Mutations in a nanobody designed against ribonuclease VapC

The target is ribonuclease VapC from Pseudomonadota: MITHLIDTNAVIALIGRKSDALLKRVVDSDEGSIGLSTIVMHELYYGAYKSAKISYNLETLRLFMADFPAVGFEREDALESGEIRAALAAKGTPIGPYDVLIAAQAKTRDLVLITNNVGEFRRVDGLDVEDWTV

The starting nanobody, numbered sequentially along its chain: EVQLVESGGGLVQPGGSLRLSCAASGFSFLLYPMSWVRQAPGKGLEWIGRIDVFGDTEYNPSLQSLVTISRDNSKNTLYLQMNSLRAEDTATYYCARGRWRSGRLRYWGQGTTVTVSS

The predicted pose of the binder on its target:
């Protein structure tokens, strides 16, 4: 059962071994409990296609993604994302457009979002956010 | 597909040393604790030890002074160093991978055979 979503920056930190705390918490989790948004996948693939080592980085991602169930962006997520974006615009505190979509996916499924960018994501009312790098 | 391939086995004299290798492919090696297990002819499986993602090891107390497990994440390779080998160390040696958390070992290599004999 998926209980968490992981954001793009946290995935990059995992692959790059930039945080022992993050790695420990991930491997202390049950396999299949941490989902990977298709929006995050898009950002990771963009990074691979921009890189000097496209084939190598795509293979790294393929192996990495095998351990994380994909979470699609669905009609219900689109509805939630519109509400989130409008609420944040009304407050004058917008977040990144892809971050709005990821936040919607987490909220609609009652998932905890794993991110080291807690300042932005905590602007979203009703979103459970955890920084696993600390 | 997860593949684990052991190598380095063979005939060795009593008192000798041997280093076994396990080449891992088909998964993100850096995310997984890894284990070594052996099976002497006609006997059950004997756990040797494990190494976690940080390189910290845990060993079967009866073998602790004889073995050292290491890993090289850049080469996706697990190692077993064995010293002061005895006839009783004759066995097939397997590398194995379980889940992120400790538990059942689900993926096994084909094994490499070590024979300790004069």
């Amino acid at each position: 059962m998926i209980t968490h979503l992981i954001d793009t920056n946290a995935v990059i930190a995992l692959i790059g071994r930039k945080s022992d705390a993050l790695l420990k918490r991930v491997v202390d989790s049950d396999e299949g409990s941490i989902g990977l948004s298709t929006i995050v996948m898009h950002e990771l693939y963009y990074g691979a296609y921009k890189s000097a080592k496209i084939s190598y980085n795509l293979e790294t991602l393929r192996l990495f993604m095998a351990d994380f169930p994909a979470v699609g962006f669905e009609r219900e997520d689109a509805l939630e994302s519109g509400e989130i974006r409008a609420a944040l615009a009304a407050k004058g505190t917008p977040i990144g457009p892809y971050d709005v979509l990821i936040a919607a996916q987490a909220k609609t499924r009652d998932l905890v979002l794993i991110t080291n960018n807690v300042g932005e994501f905590r602007r979203v009312d009703g979103l459970d956010v955890e920084d696993w790098t600390v | 597909e997860v593949q684990l391939v052991e190598s380095g086995g063979g005939l060795v004299q009593p008192g000798g040393s041997l280093r076994l290798s396990c080449a891992a492919s088909g998964f993100s090696f850096l995310l997984y604790p890894m284990s070594w297990v052996r099976q002497a002819p006609g006997k059950g499986l004997e756990w040797i030890g494990r190494i976690d993602v940080f390189g910290d090891t845990e060993y079967n107390p009866s073998l602790q002074s004889l073995v050292t497990i290491s890993r090289d994440n850049s080469k996706n390779t697990l190692y077993l160093q064995m010293n002061s080998l005895r006839a009783e160390d004759t066995a097939t040696y397997y590398c194995a991978r379980g889940r992120w958390r400790s538990g059942r070992l689900r993926y096994w290599g084909q094994g490499t055979t070590v024979t300790v004999s004069s």

All structures and changes in binding described here are predictions, not measurements.

Problem. The nanobody takes two CDR3 mutations, arginine 99 to tyrosine and tryptophan 100 to glutamate. Arg99 rests against target Glu31, and Trp100 against Val26, Val27, Glu31, Asp67 and Phe68. How does this mutant compare with the start?

Solution. Predicted affinity falls, and the starting design stays. No reliable pose emerges, and neither mutation can be singled out, though glutamate is probably a poor match for a greasy patch flanked by acids.

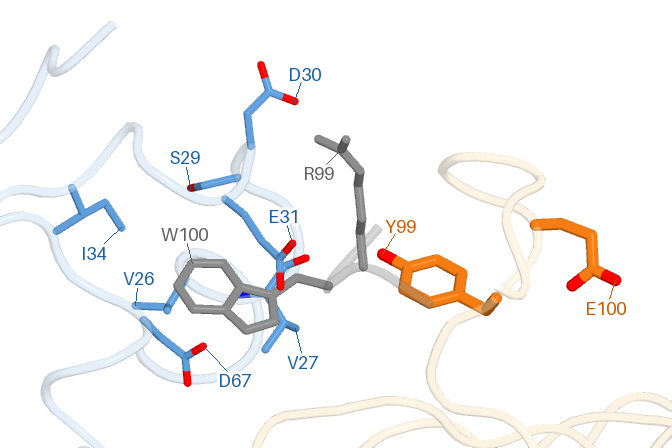
Arginine 99 to tyrosine and tryptophan 100 to glutamate, overlaid on the earlier pose, with old side chains gray, new ones orange and target residues, including Val27, Glu31 and Asp67, blue. The close-ups each come from a single predicted structure, whose polar contacts are dashed; the text counts only contacts that most of the models share.

Problem. In CDR1, Leu30 only grazes target Leu14, Ile15 and Arg17. What does leucine 30 to tryptophan do?

Solution. Predicted affinity rises sharply, making this the best design so far. Trp30 settles against all three residues and reaches target Leu23 and Phe64. Its broad ring probably covers a largely hydrophobic surface that leucine cannot span. Elsewhere, the nanobody's Trp100 gains a backbone hydrogen bond, while its Tyr32 and Val53 each lose a hydrogen bond.

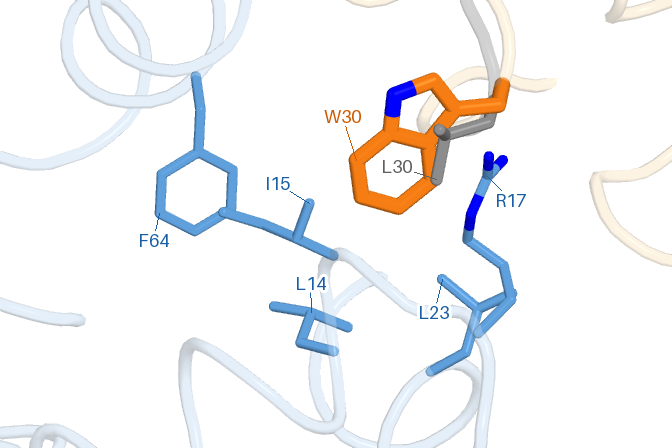
Leucine 30 to tryptophan, with target Leu14, Ile15, Arg17, Leu23 and Phe64.

Problem. With Trp30 carried forward, the nanobody's Trp100 keeps its packing and hydrogen-bonds through its backbone to target Glu31. What follows from tryptophan 100 to asparagine?

Solution. The predicted effect is strongly negative. Asn100 makes no lasting contact, and its neighbor Arg101 loses a backbone hydrogen bond with target Val27. A small polar side chain seems unable to hold this loop in place.

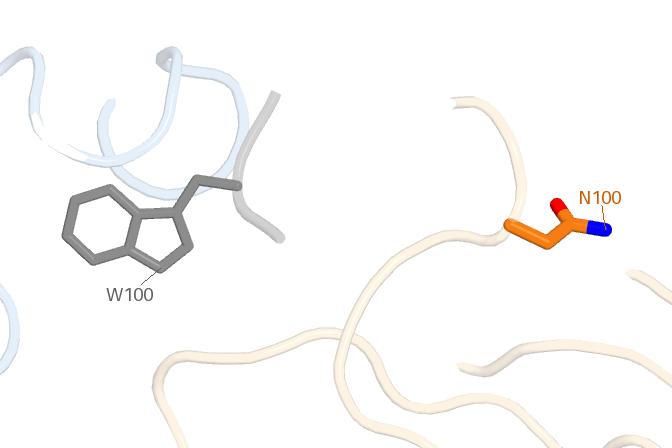
Tryptophan 100 to asparagine, with the earlier nanobody overlaid on the new pose.

Problem. Again starting from Trp100, whose contacts include target Val26, Val27 and Phe68, how does tryptophan 100 to phenylalanine fare?

Solution. This mutant is a far poorer predicted binder. Phe100 does not stay in touch with the target here, and nanobody Arg101 loses the same hydrogen bond. Being aromatic is apparently not enough, and the larger indole may be what fits the site.

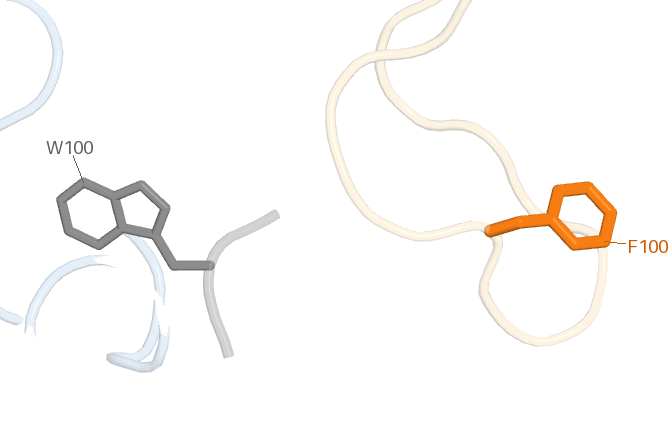
Tryptophan 100 to phenylalanine, with the earlier nanobody overlaid on the new pose.

Problem. Phe54 in CDR2 lies against target Asp20, Leu23 and Lys24, all in helical structure. What is the effect of phenylalanine 54 to tyrosine?

Solution. Predicted affinity decreases greatly. Tyr54 keeps that packing and adds hydrogen bonds to the backbone of target Asp20 and Lys24, while nanobody Trp100 loses contact with target Asp67. These contacts do not explain so large a loss.

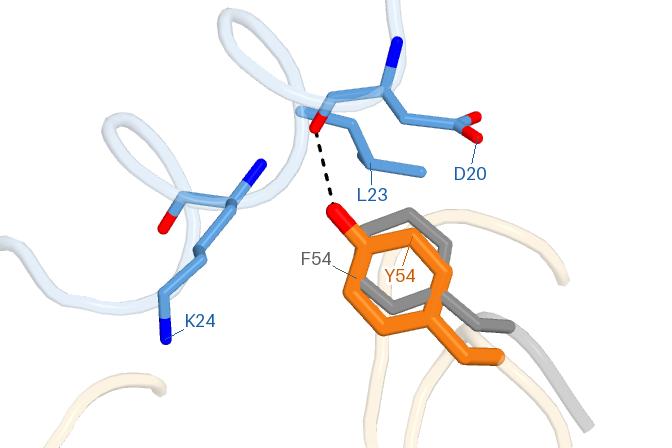
Phenylalanine 54 to tyrosine, with target Asp20, Leu23 and Lys24.

Problem. In CDR1, Ser28 hydrogen-bonds to the backbone of target Phe64, and Leu31 leans on target Phe68. What happens with serine 28 to threonine plus leucine 31 to valine?

Solution. The pair is predicted to weaken binding greatly. Both new residues merely brush the target, the hydrogen bond disappears, and nanobody Trp30 loses target Leu14 and Phe64. Branching close to the backbone may displace the loop, but either mutation could be responsible.

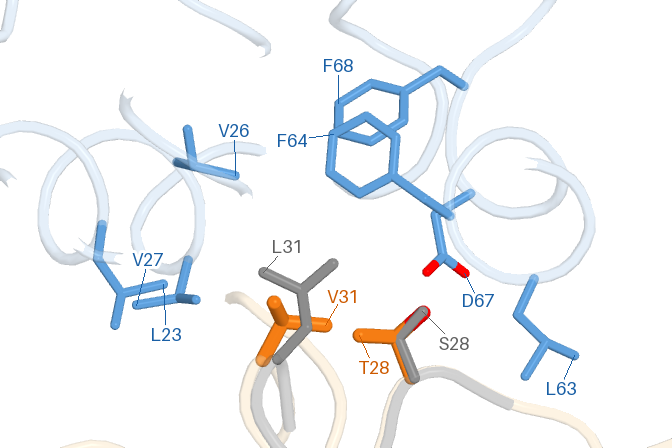
Serine 28 to threonine and leucine 31 to valine, with target residues including Phe64, Asp67 and Phe68.

Problem. Arg101 in CDR3 pairs backbones with target Val27, lies along Asp28, Ser29 and Asp30, and forms a salt bridge with Asp30. How does arginine 101 to tyrosine compare?

Solution. Predicted affinity falls steeply, and the mutant cannot be placed on the target with confidence. Losing a positive charge beside this acidic stretch is a likely cause.

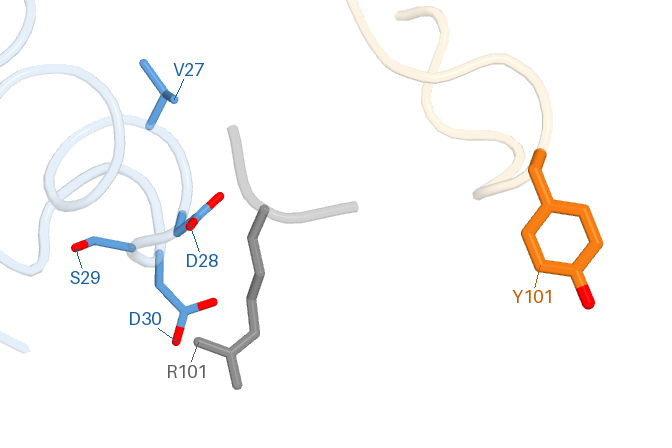
Arginine 101 to tyrosine, overlaid on the earlier pose, with target Val27, Asp28, Ser29 and Asp30.

Problem. Tyr32 in CDR1 both presses against and hydrogen-bonds to target Asp67. What does tyrosine 32 to asparagine do?

Solution. The predicted effect is large and negative. Asn32 scarcely reaches Asp67. Despite new contacts elsewhere, nanobody Trp30 loses target Phe64, and Trp100 loses target Val26 and Val27. Tyrosine may therefore brace both tryptophans as well as delivering a hydroxyl to the acid.

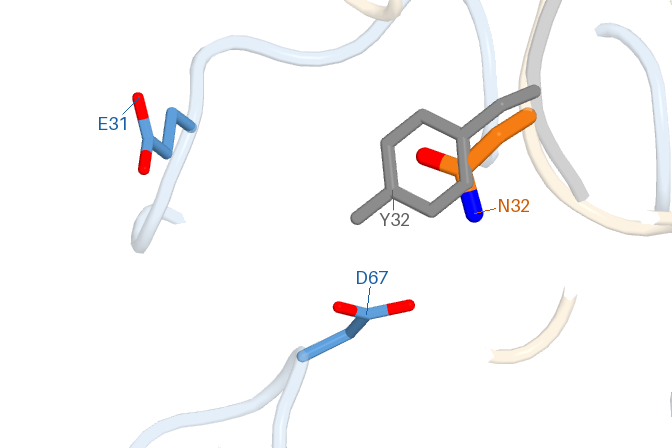
Tyrosine 32 to asparagine, with target Glu31 and Asp67.

Problem. Phe27 in CDR1 makes glancing contact with target Leu63. What comes of phenylalanine 27 to leucine?

Solution. Predicted affinity is essentially unchanged, and the mutation is not kept. Leu27 meets Leu63 just as lightly, suggesting that either hydrophobic residue serves at this peripheral position.

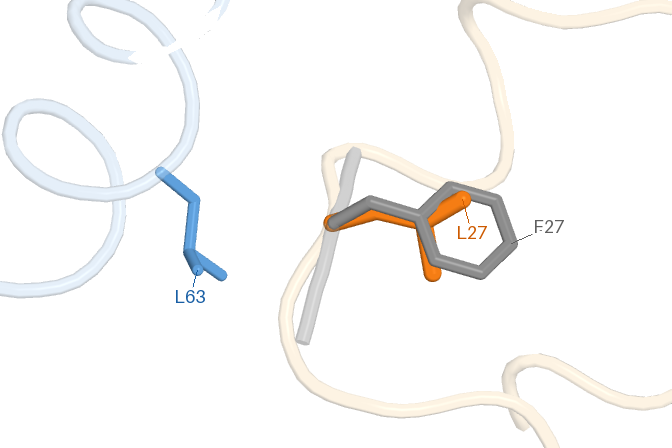
Phenylalanine 27 to leucine, with target Leu63.

Problem. The nanobody's Leu31 sits against target Phe68. How does leucine 31 to tyrosine fare?

Solution. It gives a much poorer predicted binder, with no trustworthy pose. The space may be too tight for a long ring with a polar tip. Since the valine-containing mutant also fares poorly, leucine's particular shape may matter.

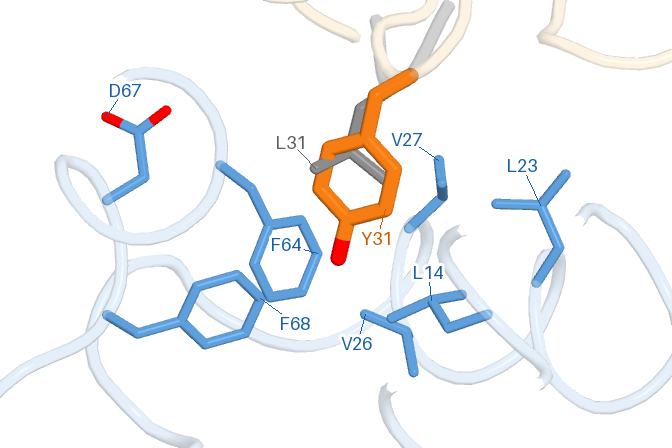
Leucine 31 to tyrosine, with target residues including Leu23, Phe64 and Phe68.

Problem. The nanobody's Ser28 hydrogen-bonds to the target backbone at Phe64. What is the effect of serine 28 to tyrosine?

Solution. Predicted affinity decreases sharply. Tyr28 lies against target Thr60, Leu63 and Phe64 but gives up the hydrogen bond, and nanobody Trp30 loses target Leu14 and Phe64. The threonine-containing mutant shares these losses, so a residue larger than serine may unseat Trp30.

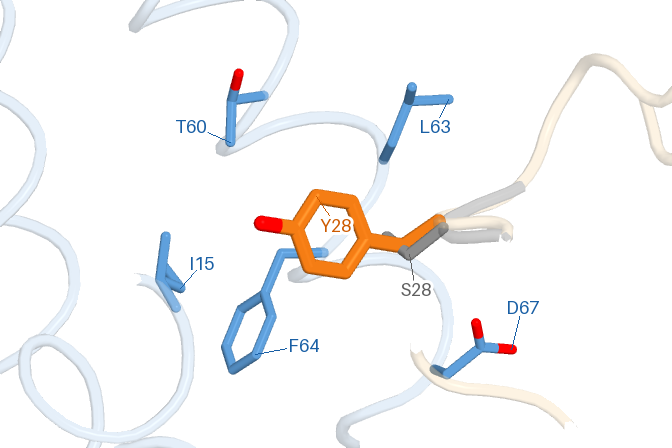
Serine 28 to tyrosine, with target residues including Thr60, Leu63 and Phe64.

Problem. The nanobody's Trp30 covers target Leu14, Ile15, Arg17, Leu23 and Phe64, and its Trp100 covers the patch around target Val27 and Phe68. What follows from tryptophan 30 to leucine together with tryptophan 100 to arginine?

Solution. Predicted affinity falls a long way, and the pose becomes uncertain. The first mutation undoes the earlier gain, and the second puts a flexible, charged side chain where a flat ring sat. Both probably contribute, though their shares cannot be separated.

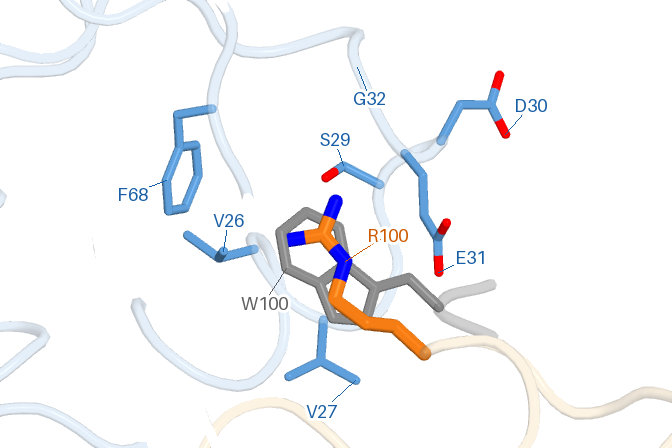
Tryptophan 100 to arginine, with target residues including Val26, Val27, Glu31 and Phe68.

Problem. Gly98 in CDR3 only skims target Glu31. What happens with glycine 98 to valine?

Solution. Predicted affinity increases, and this mutant, carrying Trp30 and Val98, becomes the best design so far. Val98 still hardly meets Glu31. Nanobody Leu31 gains target Phe64 while Trp100 loses target Asp67, so the contacts offer no clear explanation. Replacing flexible glycine may steady the loop.

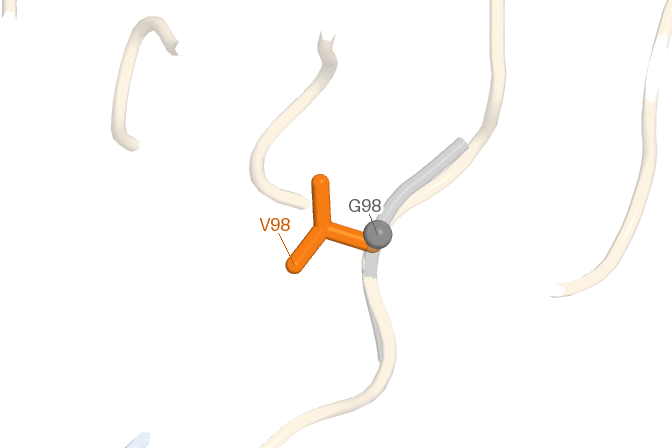
Glycine 98 to valine, with no target residue near enough to be drawn.

Problem. Neither Pro33 in CDR1 nor Arg106 in CDR3 touches the target consistently. What is the effect of proline 33 to alanine plus arginine 106 to alanine?

Solution. The pair is predicted to strengthen binding, and both alanines join Trp30 and Val98 in the best design so far. Neither makes a lasting contact itself. Nanobody Trp100 regains target Asp67, and Leu31 trades target Phe64 for Asp67. The benefit is probably indirect, perhaps through the way the loops settle, and cannot be assigned to either mutation alone.

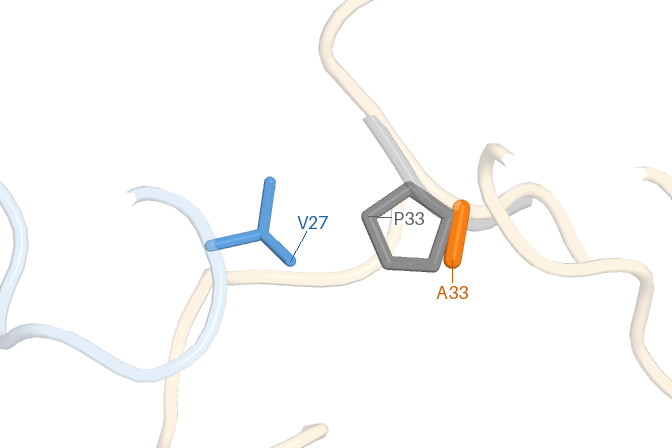
Proline 33 to alanine, with target Val27.

Problem. In this design, the nanobody's Trp100 rests on target Val26, Val27, Glu31, Asp67 and Phe68, and its Arg101 keeps the salt bridge with target Asp30. How does tryptophan 100 to phenylalanine fare alongside arginine 101 to glycine?

Solution. The predicted effect is negative. Phe100 holds on to target Val27, Glu31 and Phe68 but loses Val26, Asp67 and the hydrogen bond to Glu31. Gly101 pairs backbones with target Val27 and Ser29 but has no side chain to offer Asp30. The smaller ring and the missing charge may both count, and a new salt bridge from nanobody Arg99 to target Glu31 apparently does not compensate.

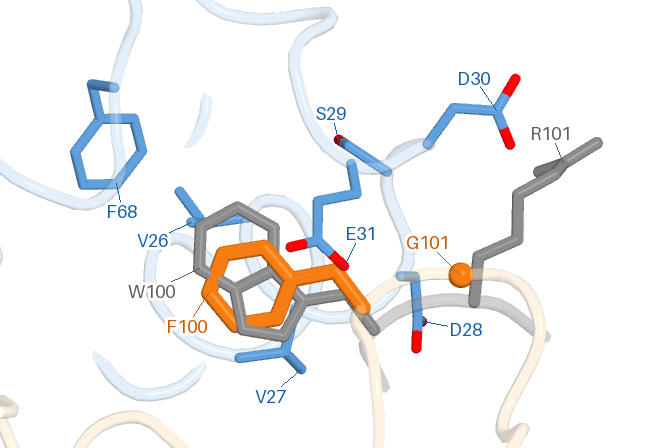
Tryptophan 100 to phenylalanine and arginine 101 to glycine, with target residues including Val27, Asp30, Glu31 and Phe68.

Problem. With Val98, Ala33 and Ala106 in place, the nanobody's Ser28 still hydrogen-bonds to the backbone of target Phe64. What does serine 28 to tyrosine do in this setting?

Solution. Once more it gives a far poorer predicted binder. Tyr28 swaps the hydrogen bond for contact with target Thr60, Leu63 and Phe64, and nanobody Trp30 again loses target Leu14 and Phe64. The repeat supports the idea that bulk here comes at the tryptophan's expense.

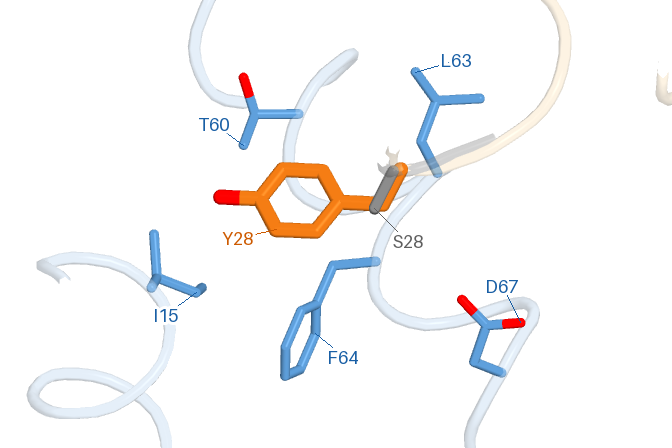
Serine 28 to tyrosine in the later design, with target residues including Thr60, Leu63 and Phe64.

The best design overall combines leucine 30 to tryptophan, proline 33 to alanine, glycine 98 to valine and arginine 106 to alanine. It is a far better predicted binder than the start, and its interface is modelled with confidence.

Its sequence: EVQLVESGGGLVQPGGSLRLSCAASGFSFWLYAMSWVRQAPGKGLEWIGRIDVFGDTEYNPSLQSLVTISRDNSKNTLYLQMNSLRAEDTATYYCARVRWRSGRLAYWGQGTTVTVSS

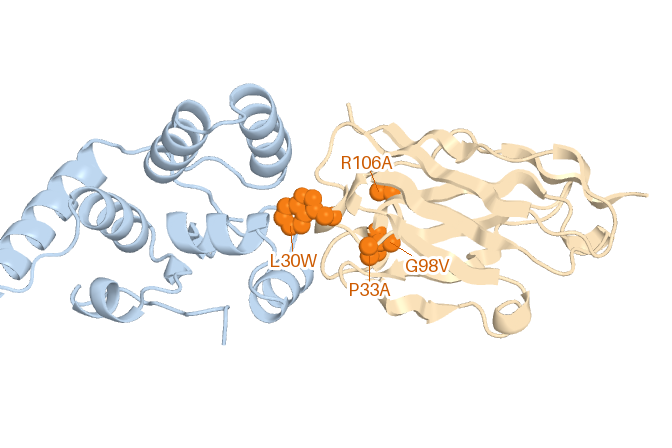
The whole final complex, with the target pale blue, the nanobody pale orange and the side chains that differ from the start as orange spheres.

Against this target, the predictions favor two tryptophans on largely hydrophobic, helical surfaces. The nanobody's Trp30 covers target Leu14, Ile15, Arg17 and Phe64, and its Trp100 covers target Val26, Val27 and Phe68 along with the neighboring acids. Polar partners complete the fit: a small Ser28 for the backbone of target Phe64, Tyr32 for target Asp67, and a positive Arg101 for target Asp30. The predictions also favor a medium-sized aliphatic Leu31 against target Phe68, and the plain ring of Phe54 against target Asp20, Leu23 and Lys24.

Outside the main contacts, they favor valine over glycine at nanobody position 98 and the pair of alanines at 33 and 106, while position 27 accepts phenylalanine or leucine. They argue against replacing either tryptophan, shortening Tyr32, removing the charge at 101, or putting tyrosine at 28, 31 or 54, even where it adds contacts of its own.